# Mutating a minibinder against a multidrug ABC transporter ATPase

The target was a multidrug ABC transporter ATPase from Gammaproteobacteria, possibly just one domain of it.

Target sequence: MDRNRRLSARLCLLLLGLASQAEAREPQPCASRLLDAVARQVGHDGWIAPSYESSGPFLAVACKPWPDDPAQTVIAMAYLDPGDTAVEGERHPHLLLAKADSRSGRLLERYDSDFEEDASVAVGSDSLWLDTARYRLSPTVRAFGVVFHSVARGASCPEAGFDNLLTLVVPAGEGKLRPVLNTYLDQWRTLKGSVCSAEPGFEQEVSHLTLELGRGRSNGFADLVITSRVSDGETENGKPLRTVKRTLRYDGERYPFEEYSDFWHRQ

Starting minibinder: MFDKRQEFFRRFKDAIRSGDLEELRKLLEEFKKNKRWIIKEDVLLTVKRQIGYVNPEVLEILYRYFGDEIVIFLLFH

All structures and binding effects described here are computed predictions, and none was measured.

## Trial 1: K4N

K4N was predicted to weaken binding relative to the starting design, which remained the reference, the best design so far. In the binder's first helix, K4 had rested against target Y260. Asparagine lacks lysine's long carbon chain and positive charge, and either loss might matter, but the variant could not be placed reliably enough to tell.

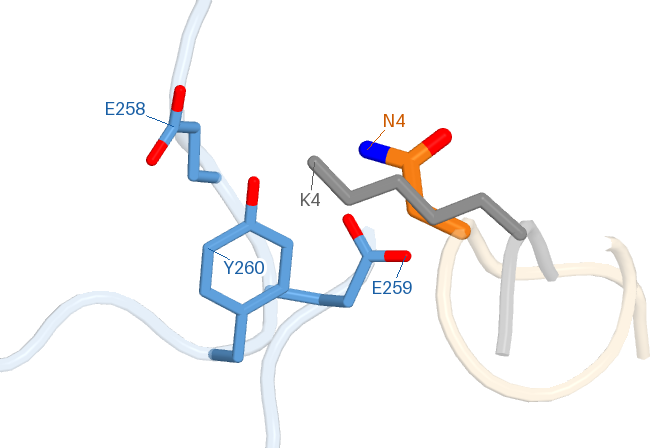
K4N near target E258, E259 and Y260, with the old side chain in gray, the new one in orange and target residues in blue. Here and below, any dashes link polar atoms that lie close in one sampled model; some don't hold up in repeat predictions, and the text doesn't count them.

## Trial 2: M1I

M1I left the ranking essentially unchanged and was not kept. The binder's N-terminal methionine had sat against target L95, F115 and F148. Isoleucine kept L95 and F148, traded F115 for L165 and made a backbone hydrogen bond to target S113. This hydrophobic patch seemed to accept either greasy side chain.

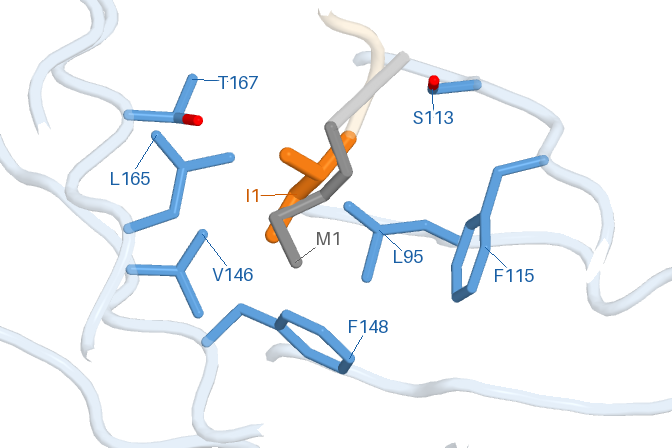
M1I among target L95, S113, F115, F148 and L165.

## Trial 3: R5E

With R5E, the design ranked far lower, and the reference stood. In the first helix, binder R5 had hydrogen-bonded to target S120 and Y260 while lying against the tyrosine. The glutamate variant had no dependable docked position. Plausibly, it lost arginine's reach and hydrogen-bond donors while bringing a negative charge close to target D118.

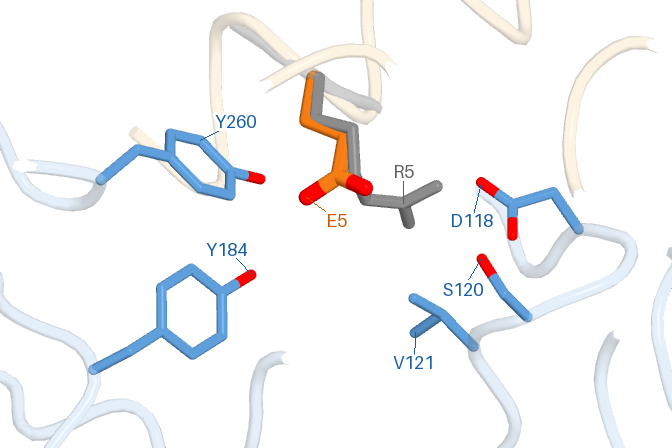
R5E, with the variant laid onto the earlier design's pose, near target D118, S120 and Y260.

## Trial 4: R36K

Predicted binding was about the same after R36K, so arginine stayed. From a binder loop, R36 had made a backbone hydrogen bond to target R189 and a salt bridge with target E258. Lysine preserved the backbone bond and paired with target D262 instead, suggesting that either flexible, positive side chain could find an acidic partner here.

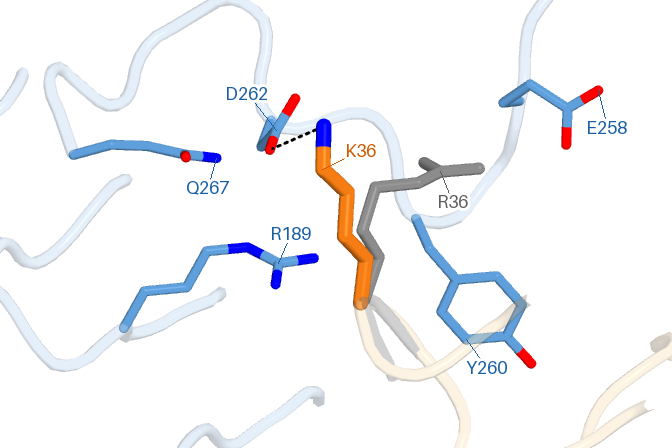
R36K beside target R189, E258 and D262.

## Trial 5: Q50Y

Q50Y made no real difference to the ranking and was set aside. Binder Q50, in the third helix, had no consistent contact with the target, and tyrosine only grazed target E90. Elsewhere, binder F2 and E41 gained packing, while binder D14 came near the like-charged target E116. Position 50 appeared too peripheral for the ring to help.

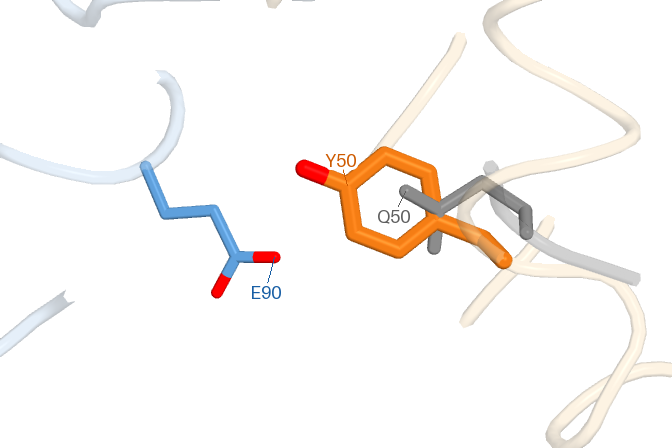
Q50Y next to target E90.

## Trial 6: E41V

The modelled interface neither improved nor deteriorated with E41V, and the reference was retained. In the third helix, binder E41 had touched target A155 and C157 and hydrogen-bonded to the backbone of S156 and C157, but sat close to the negative E159. Valine packed along target A155, C157, P158 and E159. Relief from repulsion may have been offset by the lost hydrogen bonds.

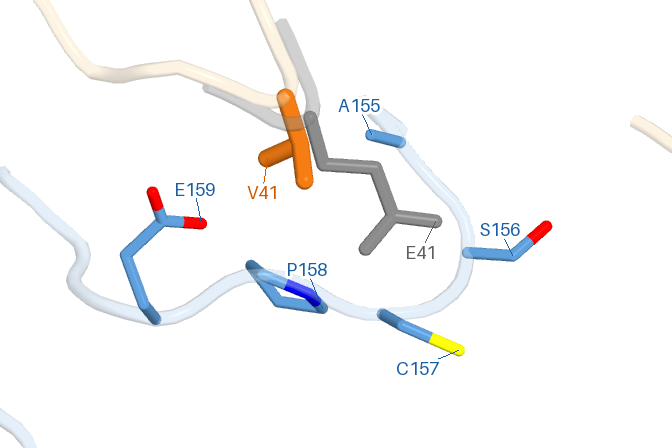
E41V along the target loop from A155 to E159.

## Trial 7: I39L

I39L ranked higher and became the new reference. Binder I39, in the loop before the third helix, had contacted target E159, A160 and F162. Leucine kept only A160 and F162, and binder E41 lost its hydrogen bond to the target C157 backbone. These losses do not explain the gain, though leucine, which branches farther from the backbone, may have fitted the nonpolar surface more comfortably.

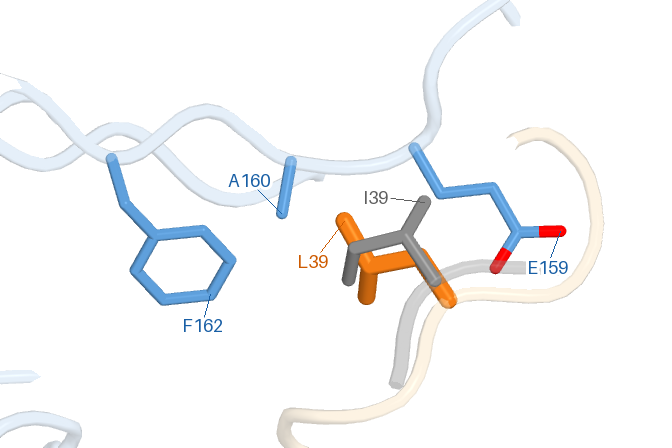
I39L by target E159, A160 and F162.

## Trial 8: R36Y

Predicted binding was weaker with R36Y, which was dropped. In the reference, binder R36 had its backbone bond to target R189 and a salt bridge with target D262. Tyrosine gave up both to lie against target Y260. Binder I38 and E41 gained contacts, but binder D3 lost its hold on Y260, and binder K4 lost a salt bridge with target E258. Aromatic packing apparently could not repay those polar losses.

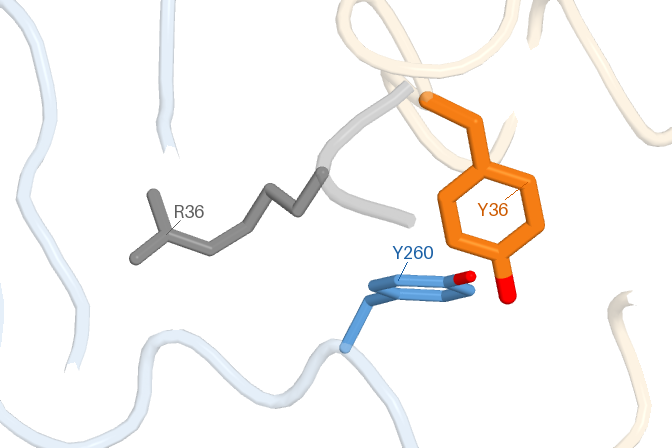
R36Y near target Y260, with the old binder laid onto the new pose.

## Trial 9: Q6F

The modelled interface deteriorated with Q6F, leaving the reference in place. Binder Q6, in the first helix, had leaned on target V121, and phenylalanine reached target F115 as well. However, the binder shifted. Despite new packing by its K4, R5 and W37, its L39 left target A160 and F162, and its R36 lost the bond to target R189. The bulky ring probably won local contact at the expense of the wider fit.

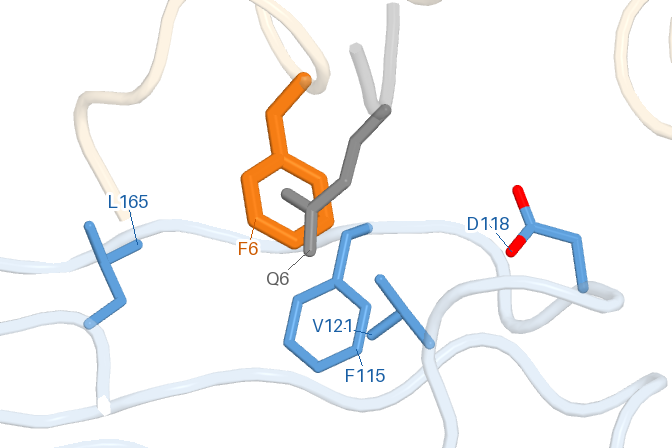
Q6F among target F115, D118, V121 and L165.

## Trial 10: E41D

E41D ranked about level with the reference and was not adopted. Binder E41 had been packed against target A155, C157 and P158, which the shorter aspartate only brushed. Binder D3 also lost its packing on target Y260. Shortening the side chain while keeping its charge brought no apparent benefit, and glutamate's packing seemed to be worth little.

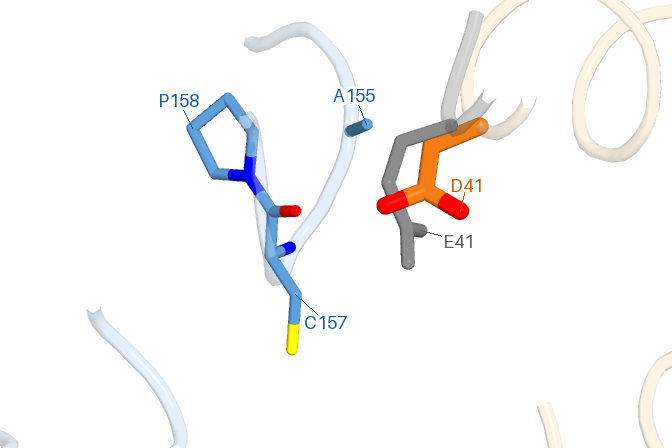
E41D facing target A155, C157 and P158.

## Trial 11: K40F

K40F was predicted to weaken binding and was discarded. At the start of the third helix, binder K40 had made only glancing contact with target E159, as did phenylalanine, while binder F2 gained packing on target L95. The contacts leave the decline unexplained, although losing a positive charge near an acidic residue could have contributed.

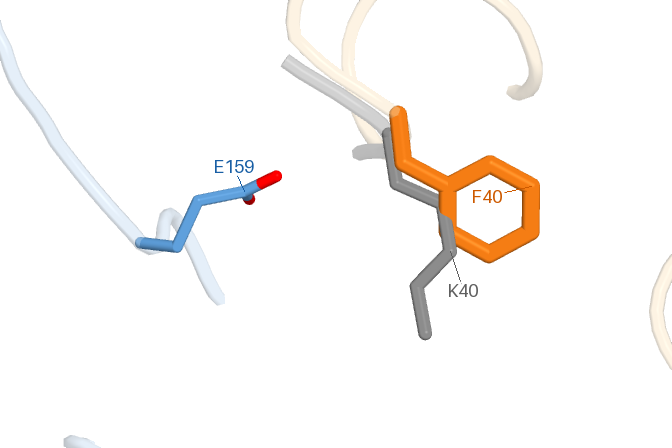
K40F beside target E159.

## Trial 12: R10K

The ranking held steady with R10K, and the reference carried on. In the first helix, binder R10 had lain against target E116. Lysine kept that contact and added a salt bridge to the same residue. Since both side chains are positive, the new pairing may have added little to an existing attraction.

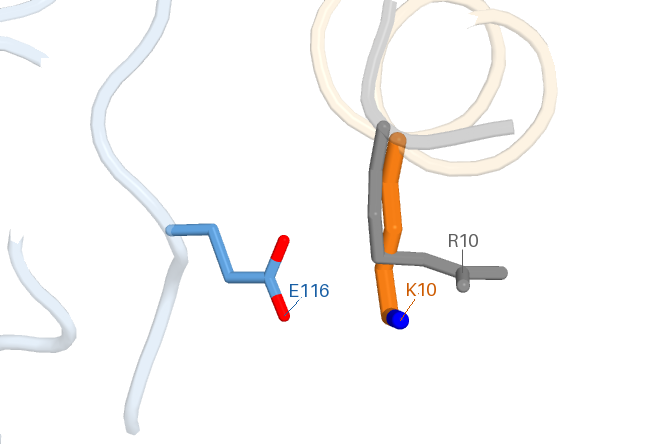
R10K next to target E116.

## Trial 13: W37F

W37F had no appreciable effect on predicted binding, so tryptophan remained. In the binder loop, both W37 and its replacement packed against target Y260, though binder K4 lost its own contact with that tyrosine. The smaller aromatic ring seemed sufficient for this spot.

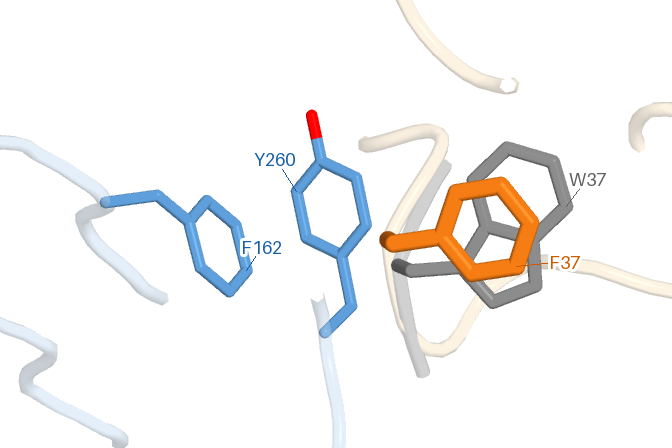
W37F near target F162 and Y260.

## Trial 14: E41S

Predicted binding was much stronger with E41S, which joined I39L in the reference. Where binder E41 had packed on target A155, C157 and P158, serine hydrogen-bonded to target E159 through both its side chain and its backbone. Binder K40 also gained a backbone bond to E159, and binder L45 gained packing on target A155.

Neither uncharged valine, tried before I39L, nor shorter aspartate had helped. Serine likely succeeded by being at once small, neutral and able to donate a hydrogen bond, turning E159 from a like-charged neighbor into a partner.

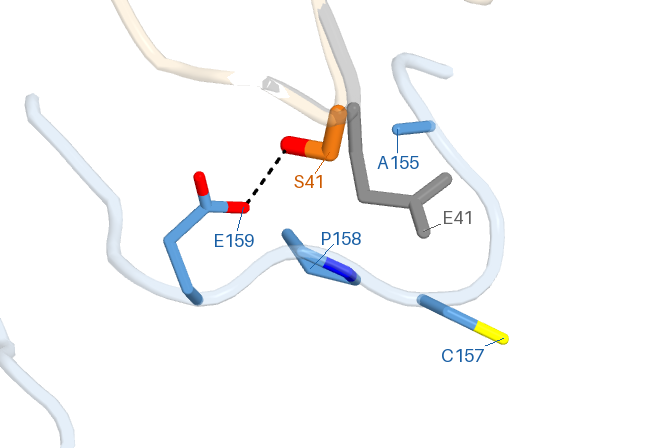
E41S at target A155, C157, P158 and E159.

## Trial 15: R36Y

On the reference now carrying S41, R36Y ranked far lower and was rejected. Tyrosine again exchanged the bonds to target R189 and D262 for packing on target Y260, and binder D3 lost its hydrogen bonds to target Y184 and Y260. New contacts from binder F2 and R5, and a salt bridge from binder K35 to target D262, evidently did not compensate. In both backgrounds, the ring seemed to unsettle the network around Y260.

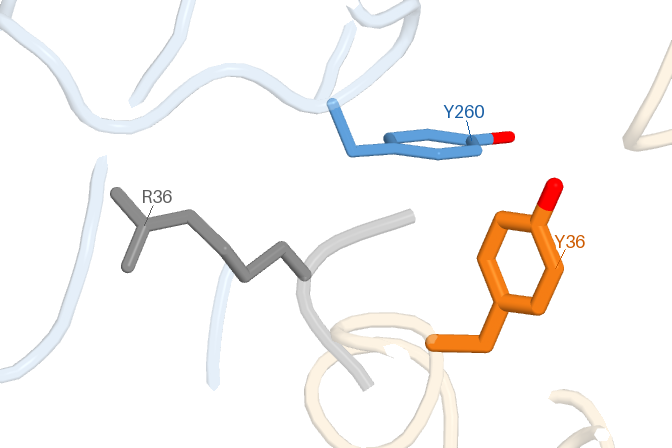
R36Y at target Y260, with the old binder laid onto the new pose.

## The final design: I39L+E41S

The best design overall carried I39L+E41S. It ranked far higher than the start, and its interface was predicted with confidence.

Final minibinder: MFDKRQEFFRRFKDAIRSGDLEELRKLLEEFKKNKRWILKSDVLLTVKRQIGYVNPEVLEILYRYFGDEIVIFLLFH

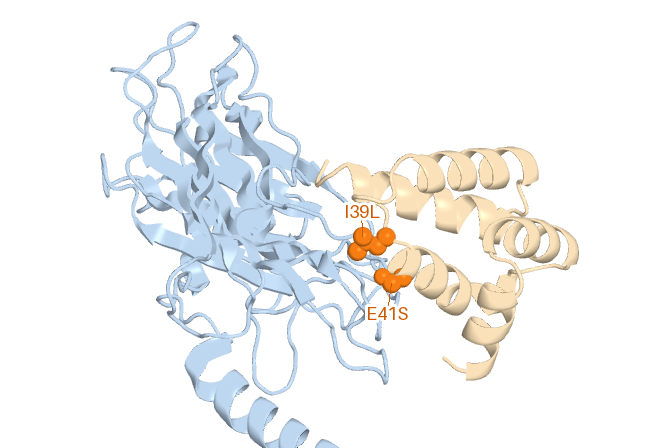
The whole final complex, with the target in pale blue, the binder in pale orange and the side chains that differ from the start as orange spheres.

## What this target wants from a binder

The predictions favored a small, neutral hydrogen-bond donor at binder position 41, where serine and the backbone of K40 engaged target E159. Nearby, they preferred leucine to isoleucine at binder position 39, against target A160 and F162.

They also favored keeping positive charge on this acidic surface. In the final model, binder R5 paired with target D118, binder K13 with target E116 and binder R36 with target D262. Lysine served about as well as arginine at binder positions 10 and 36, and outranked the replacements tried at 4 and 40.

Around target Y260, the modelled interface relied on binder D3, which also hydrogen-bonded to target Y184, and on an aromatic ring at binder position 37. Binder F2 covered the hydrophobic patch of target L95, F115, F148 and L165, while binder L45 lay on target A119, G154 and A155. D3, F2, K13 and L45 were never mutated, so their importance is inferred from contacts alone.

The predictions argued against glutamate at binder position 5, asparagine at 4, and the bulky aromatics tried at 6, 36 and 40. Extra local packing was not favored when it cost the binder its contacts elsewhere.